Scientist: The surface this binder covers, on a bacterial MarR family transcriptional regulator, spans helices, strands and loops, with many arginines around a hydrophobic patch.

The target sequence is: MREHIGPTPTPALCARFHRASELIGRRWTGAIIFVLLKSRCRFATLRDAIPDITDRMLCERLQELEQEGIVDRTVVPETPVRVEYALTRKGRALAAAVDAIVEWAHKWVEVDAPAAQPAKTRRLRRRA

The starting design, a 63-residue minibinder, is: MSEEFKKLSREDQITYFKMAVADAAKEELIAKGYDSDDNDEEEQKAYDKPFDALLEGFLKLIQ

Computed backbone of the complex, before any changes:
């Protein structure tokens, strides 16, 4: 059902991509999905795996991800009963996207910049 | 208090209350017109204090 647009199309933002990128790009969301892609987790394990996240923020993000159908709360039948968080099928489908971001980040992102880094070129002159 | 809640481990009972406290804090922020989409760490820290205080008080009651 896809038509070919004329010879000089202006790039158009895909609305689905925009919404997905804003969802996944919220602070902490990518980290939560990354950890849960490795294994299901209890709340405290998930919090401990993500540096600097607070309990309030983790609660809020988990609730949002549950509402979006990306994360489920799973009841484990033990004594006492315990709760784990796991990715749904929808959430697990993000694995390839997360893997691509990880590969890109390993090539291009610096995560251990010492405090001595200058901010000399970050003024608004860069928007060329 | 539901029968299902009473079967949870202590850790998961505490997590249940963390979720409830977070909902209350978020509701208060929204009522004040604050967008809960977190791009401003200083504003988010301001709301961590009431959450932490409520949770700390609750934890003292159940210990």
């Amino acid at each position: 059902m896809r038509e070919h647009i004329g010879p000089t199309p202006t790039p158009a933002l895909c609305a689905r991509f925009h919404r997905a990128s804003e969802l996944i790009g919220r602070r902490w969301t990518g980290a939560i999905i990354f950890v849960l892609l490795k294994s299901r987790c209890r709340f405290a394990t998930l919090r401990d795996a993500i540096p600097d996240i607070t309990d309030r923020m983790l609660c809020e993000r988990l609730q949002e991800l549950e509402q979006e159908g990306i994360v489920d709360r799973t009841v484990v039948p033990e004594t006492p009963v315990r709760v784990e968080y796991a990715l749904t099928r929808k959430g697990r489908a993000l694995a390839a996207a997360v893997d691509a971001i990880v590969e890109w980040a390993h090539k291009w992102v610096e995560v251990d910049a010492p405090a001595a880094q200058p901010a000399k070129t970050r003024r608004l002159r860069r928007r060329a | 208090m539901s029968e299902e809640f009473k079967k949870l481990s202590r850790e998961d009972q505490i997590t249940y209350f963390k979720m409830a406290v977070a909902d209350a804090a978020k509701e208060e922020l929204i009522a004040k017109g604050y967008d809960s989409d977190d791009n401003d760490e200083e504003e988010q820290k301001a709301y961590d204090k009431p959450f932490d205080a409520l949770l700390e008080g609750f934890l003292k009651l159940i210990q």

Colleague: Every structure and binding change here is a computational prediction, not an observation. Each mutant is compared with the reference, the best design so far.

Scientist: Can Y16E/Y47A/F58K be regarded as beneficial for engaging the target?

Colleague: Yes, it is predicted to be highly beneficial, and becomes the reference. In binder helix 2, Tyr16 has no stable contact, whereas Glu16 forms a salt bridge with target Arg73. In helix 3, Ala47 still rests against target Arg56, and position 58 stays unengaged. The new charge pair is a plausible cause, though the mutations come together.

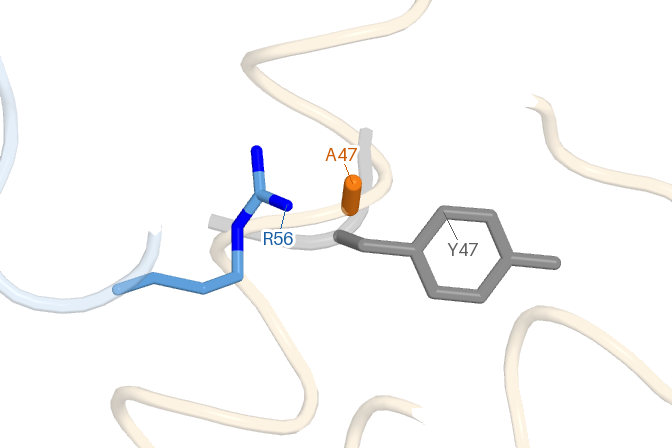
Y47A beside target Arg56, with the old side chain gray, the new one orange and target residues blue. Each close-up shows one of several predicted models, with close polar atoms joined by dashes; the discussion ignores those that don't recur across predictions.

Scientist: Is S36F/D37W/D48Y expected to keep, gain or lose binding?

Colleague: It is likely to lose a great deal. In the reference, binder loop residue Ser36 hydrogen-bonds to target Arg26, its neighbor Asp37 pairs with target Arg26 and Arg61, and Asp48 in helix 3 pairs with target Arg56. The mutant cannot be placed reliably, perhaps because bulky aromatics cannot replace those charge pairs.

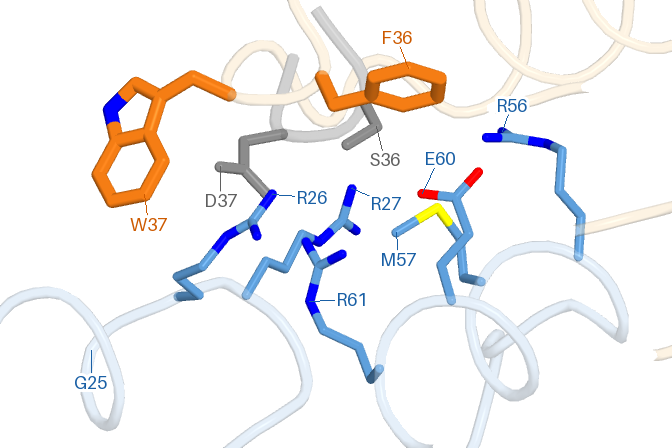
S36F and D37W overlaid on the reference pose, near target Arg26, Arg56 and Arg61.

Scientist: Can you tell me whether K7Y/D12Q/A47Y improves or worsens binding?

Colleague: It worsens predicted binding sharply. Asp12 in binder helix 2 pairs with target Arg42 and hydrogen-bonds to the backbone of target Val83; neutral Gln12 merely leans on that valine. Binder Tyr7 in helix 1 keeps the backbone bond to target Val81, and Tyr47 still meets target Arg56. Contacts shift elsewhere too, but I suspect the lost carboxylate.

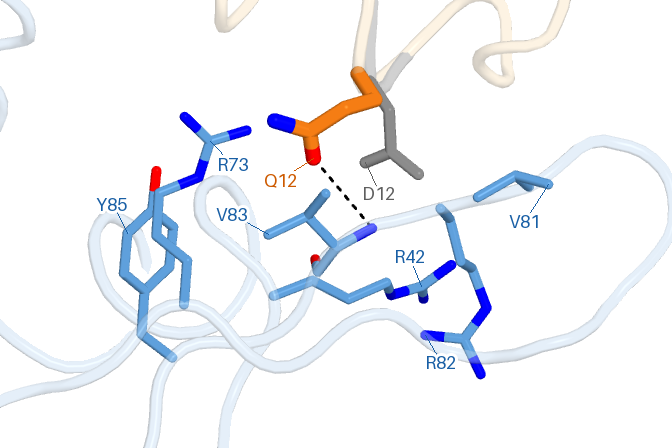
D12Q among target Arg42, Arg82 and Val83.

Scientist: Does L8I/E11Q improve complementarity at the interface?

Colleague: No, modelled binding becomes much worse. Binder loop position 8 only grazes the target around Val81 with either side chain. Glu11 in helix 2 has a salt bridge to target Arg42, which Gln11 hardly reaches. Losing that attraction may contribute, although the isoleucine could also disturb the loop.

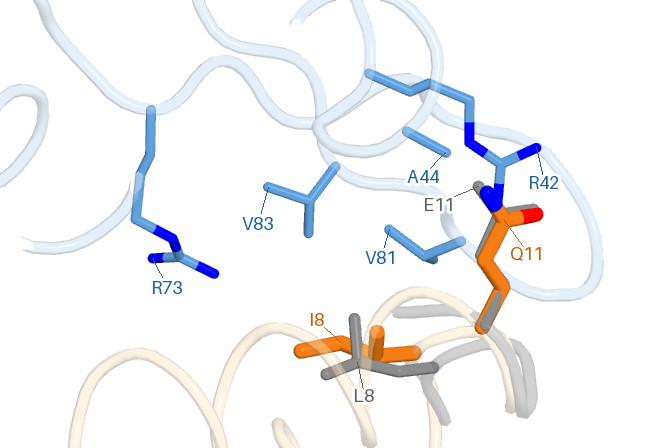
L8I and E11Q near target Arg42, Ala44 and Val81.

Scientist: Would Q44E be beneficial?

Colleague: No, it is predicted to be detrimental. Gln44 in binder helix 3 hydrogen-bonds to target Arg56, while Glu44 forms a salt bridge with target Arg27 instead. The original bond seems to be worth more, so adding an acid near arginines is not automatically useful.

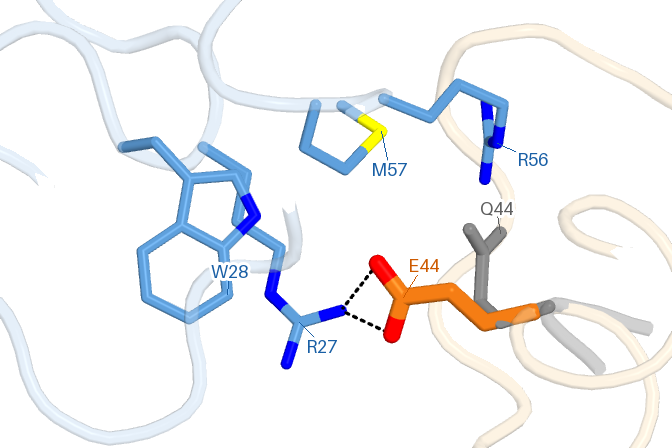
Q44E with target Arg27 and Arg56.

Scientist: Should S36E/F51E keep, gain or lose binding?

Colleague: It is expected to lose heavily, and has no dependable placement on the target. The mutations remove binder Ser36, which bonds to target Arg26, and Phe51 in helix 3, which lies against target Asp55 and Arg56. Trading that ring for a negative charge beside an aspartate could be costly, as could putting Glu36 near target Glu60.

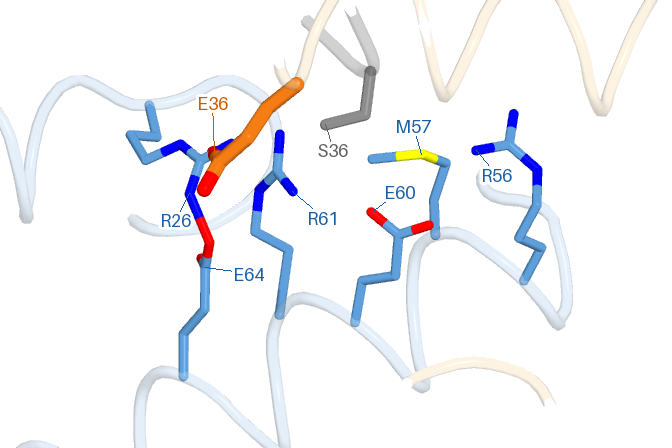
S36E overlaid on the reference pose, near target Arg26, Glu60 and Arg61.

Scientist: Does L8P/M19E/L29R improve or worsen binding?

Colleague: It worsens it greatly in the prediction, leaving the binder's position uncertain. Met19 in binder helix 2 nestles among target Phe43, Cys59, Leu62, Gln63 and Tyr85, a largely hydrophobic pocket where a charged glutamate should fit poorly. Binder Leu8 and Leu29, the latter also in helix 2, have little or no target contact, but replacing them might disturb the fold.

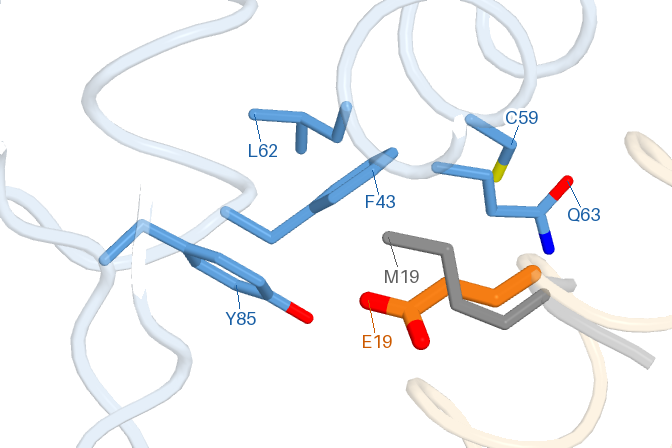
M19E overlaid on the reference pose, among target Phe43, Cys59, Leu62 and Tyr85.

Scientist: Is complementarity better with S9F/M19L/D23Y?

Colleague: No, computed binding is far worse, again without a trustworthy arrangement. Binder loop residue Ser9 normally hydrogen-bonds to target Arg42 and the Val81 backbone, while Asp23 in helix 2 just brushes target Gln63. Phenylalanine lacks serine's hydroxyl, and branched leucine may not reach into the pocket as methionine does. Their separate effects are unresolved.

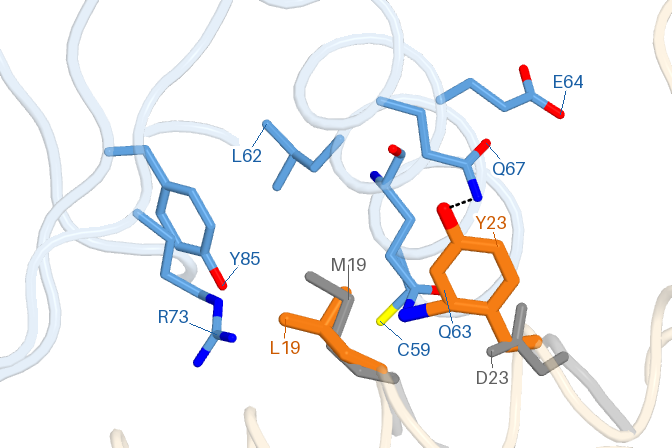
M19L and D23Y near target Cys59, Leu62, Gln63 and Tyr85.

Scientist: Can A25I/N39L be considered beneficial?

Colleague: Yes, it is predicted to help, and is the new reference. Ala25 in binder helix 2 has no lasting contact, but the larger Ile25 reaches target Arg56, whose long side chain offers a nonpolar flank. Binder loop position 39 shifts from skimming target Arg27 to skimming Arg56. Binder Ala22 also gains contact with Arg56, and Leu8 with target Val81, although Ser9 loses its bond to target Arg42. Closer packing may explain the gain.

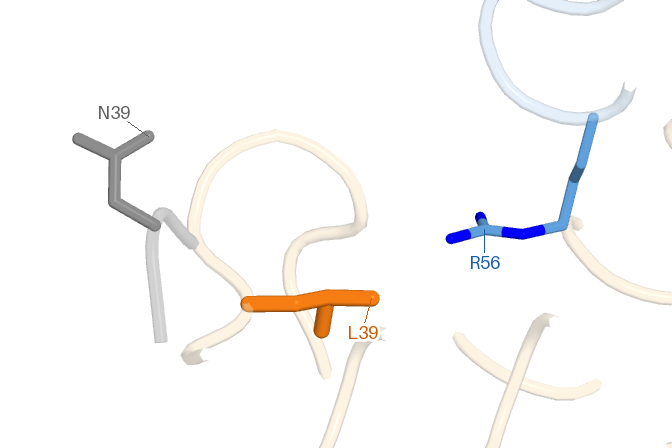
N39L near target Arg56, with the earlier binder overlaid on the new pose.

Scientist: Is D48L likely to keep, gain or lose binding?

Colleague: It is likely to lose a lot. Binder Asp48 gives up its salt bridge to target Arg56, and Leu48 finds no stable partner. Binder Ala22 also loses touch with that arginine, and Lys18 with target Phe43. This single mutation suggests that Arg56 needs a countercharge as well as nonpolar neighbors.

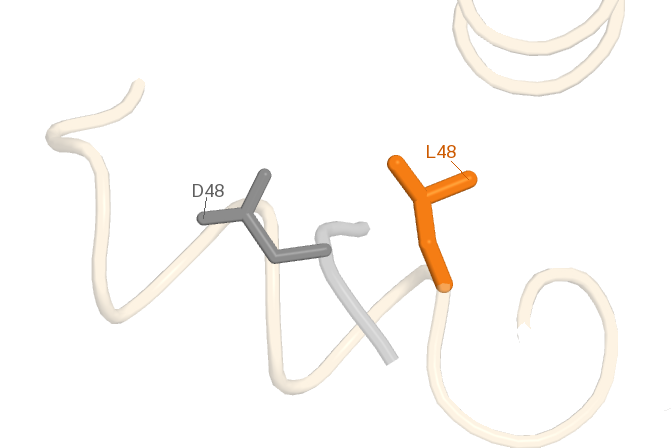
D48L, with the earlier binder overlaid on the new pose and no target residue close enough to draw.

Scientist: And does Q44N improve or worsen binding?

Colleague: It improves predicted binding, so it becomes the reference. The shorter Asn44 keeps the hydrogen bond to target Arg56 and adds one involving backbone. Binder Asp35 gains a salt bridge to target Arg26, and Asp37 is no longer close to target Glu60 and Glu64. A neutral amide seems to suit this position, and the loop adjustments may help too.

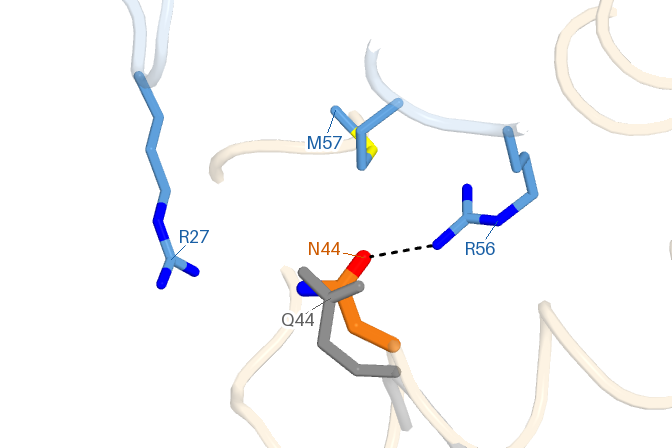
Q44N with target Arg27, Arg56 and Met57.

Scientist: Does I30E/N44Q/P50E improve complementarity?

Colleague: Yes, modelled binding improves, and this mutant takes over as reference. Restored Gln44 bonds to target Arg56 without the extra backbone bond. Binder positions 30 and 50, in helices 2 and 3, make no persistent target contact before or after, though Asp48 gains a hydrogen bond to target Thr54. The contacts do not fully explain this. Removing a helical proline or adding negative charge might help, and the result does not show that glutamine beats asparagine.

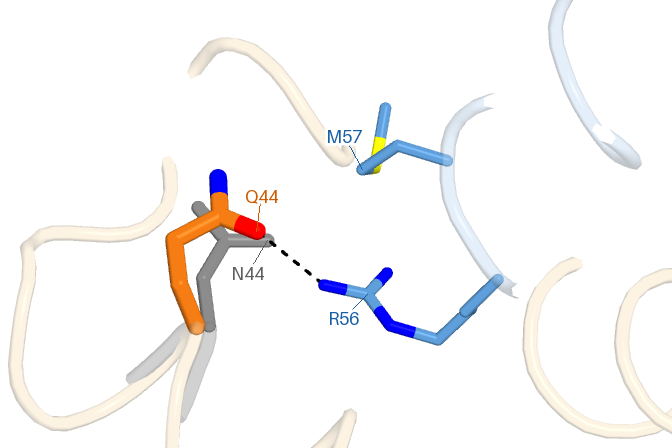
N44Q beside target Arg56 and Met57.

Scientist: Is F51L beneficial for engaging the target?

Colleague: No, it is computed to be detrimental. Binder Phe51 covers target Asp55 and Arg56, while the smaller Leu51 reaches only the arginine. Binder Ile25, Asp35 and Ser36 also lose contacts with target Arg56, Arg26 and Met57, respectively. The broad ring probably helps seat this whole region.

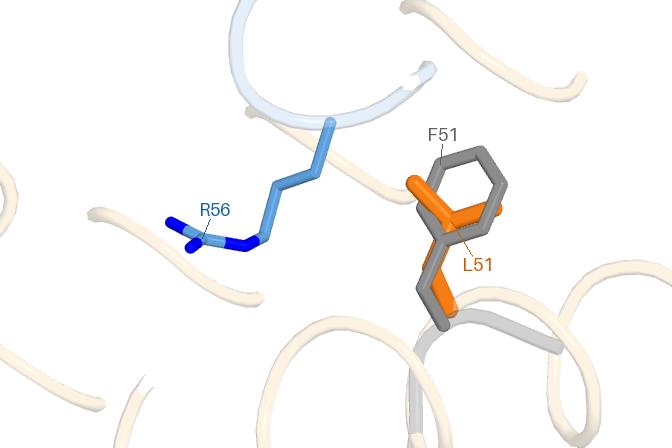
F51L near target Arg56, with the earlier binder overlaid on the new pose.

Scientist: Would you expect K26Y/D37N/D48Y to keep, gain or lose binding?

Colleague: I would expect a large loss, with no credible placement predicted. In the reference, Lys26 in binder helix 2 pairs with target Glu64, Asp37 with target Arg26 and Arg61, and Asp48 with target Arg56. All those binder charges disappear. That fits the earlier D48L result, though the others may contribute.

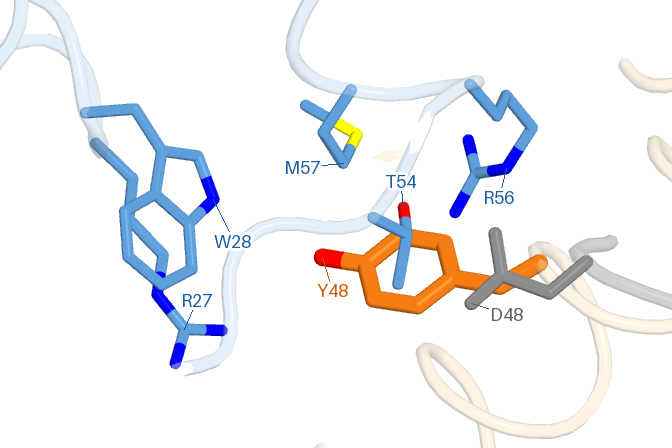
D48Y overlaid on the reference pose, near target Thr54, Arg56 and Met57.

Scientist: Can you tell me whether A22W improves or worsens binding?

Colleague: It worsens predicted binding considerably. Ala22 in binder helix 2 sits against target Arg56 and Cys59. Trp22 retains both and adds a hydrogen bond to target Glu60, but binder Met19 loses its contacts with target Tyr85 and its backbone bond to Gln63, and Ile25 leaves Arg56. Despite some new contacts elsewhere, the large ring seems to push its neighbors out of place.

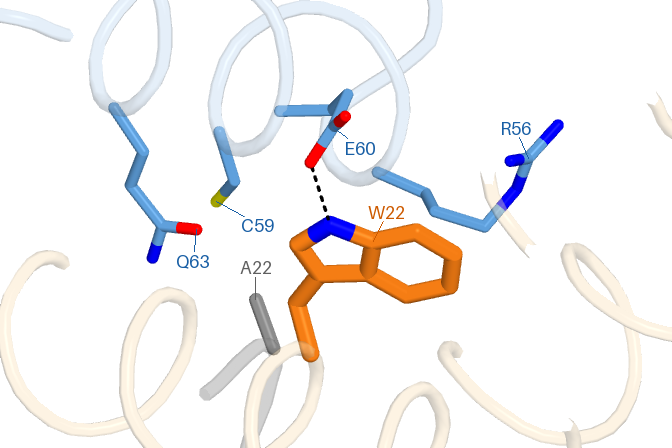
A22W among target Arg56, Cys59, Glu60 and Gln63.

Scientist: Does K18R/M19L/S36A give better complementarity?

Colleague: No, binding worsens in the model. In binder helix 2, Arg18 keeps the lysine's salt bridge to target Asp55 and adds contact with Phe43, but Leu19 retains only Cys59 from the target pocket. Binder Ser36, which in this reference touches target Met57 and hydrogen-bonds to Glu60, loses both interactions as alanine. The poorly filled pocket and missing hydroxyl are both plausible causes.

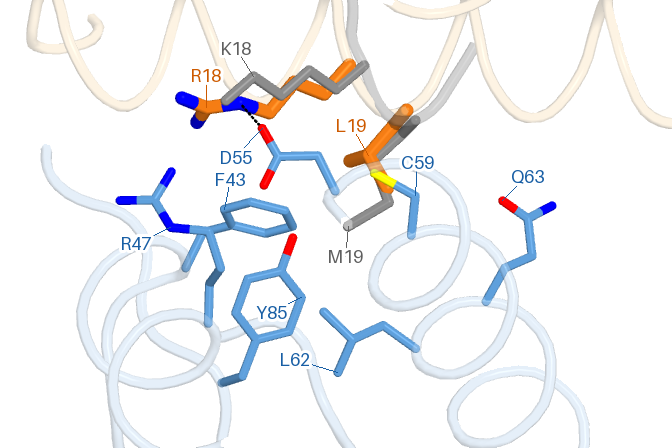
K18R and M19L near target Phe43, Asp55, Cys59 and Tyr85.

Scientist: Can K7F/E11K/S36N be regarded as beneficial?

Colleague: No, the prediction is that it is detrimental. Binder Phe7 preserves the backbone bond to target Val81, and Asn36 hydrogen-bonds to target Arg56 and Glu60. Binder Lys11, however, replaces the salt bridge to target Arg42 with a like charge that scarcely reaches it. That may outweigh the new bonds, and is consistent with the E11Q mutant, though neither isolates this position.

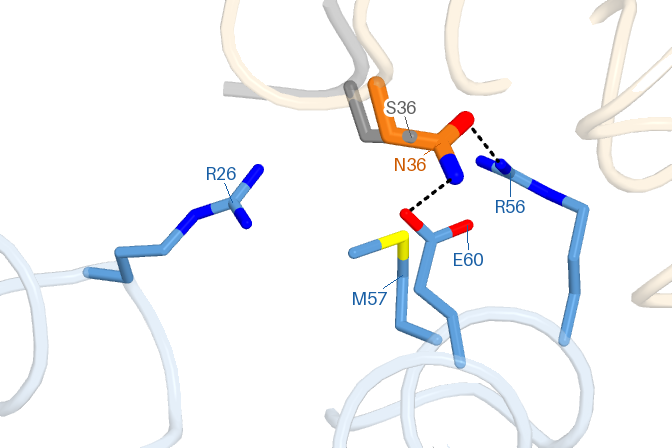
S36N among target Arg26, Arg56, Met57 and Glu60.

Scientist: Which design comes out best overall?

Colleague: The one carrying Y16E/A25I/I30E/N39L/Y47A/P50E/F58K, which is predicted to bind far better than the start, with a confidently modelled interface.

Its sequence is: MSEEFKKLSREDQITEFKMAVADAIKEELEAKGYDSDDLDEEEQKAADKEFDALLEGKLKLIQ

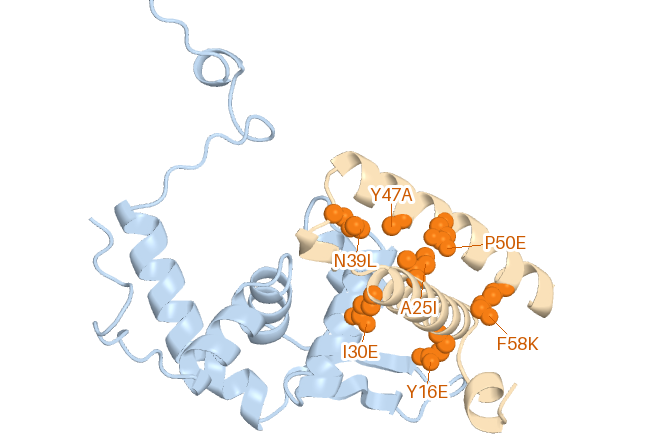
The whole final complex, with the target pale blue, the binder pale orange and side chains that differ from the start as orange spheres.

Scientist: So what does this target want from a binder?

Colleague: The predictions favor acids facing its arginines: binder Glu11 and Asp12 at target Arg42, Glu16 at Arg73, Asp35 and Asp37 at Arg26, and Asp48 at Arg56. Binder Lys18 and Lys26 complement target Asp55 and Glu64, while the backbone at binder positions 7 and 9 pairs with target Val81.

They also favor flexible Met19 in the pocket lined by target Phe43 and Tyr85. Around target Arg56, the preferred binder residues are small Ala22, nonpolar Ile25, aromatic Phe51 and a neutral amide at 44. Single mutations argue most directly against bulk at 22, an acid at 44, losing the acid at 48 and shrinking the ring at 51. Combined mutations suggest also keeping the methionine and the other charge pairs, since extra contacts are not predicted to guarantee better binding.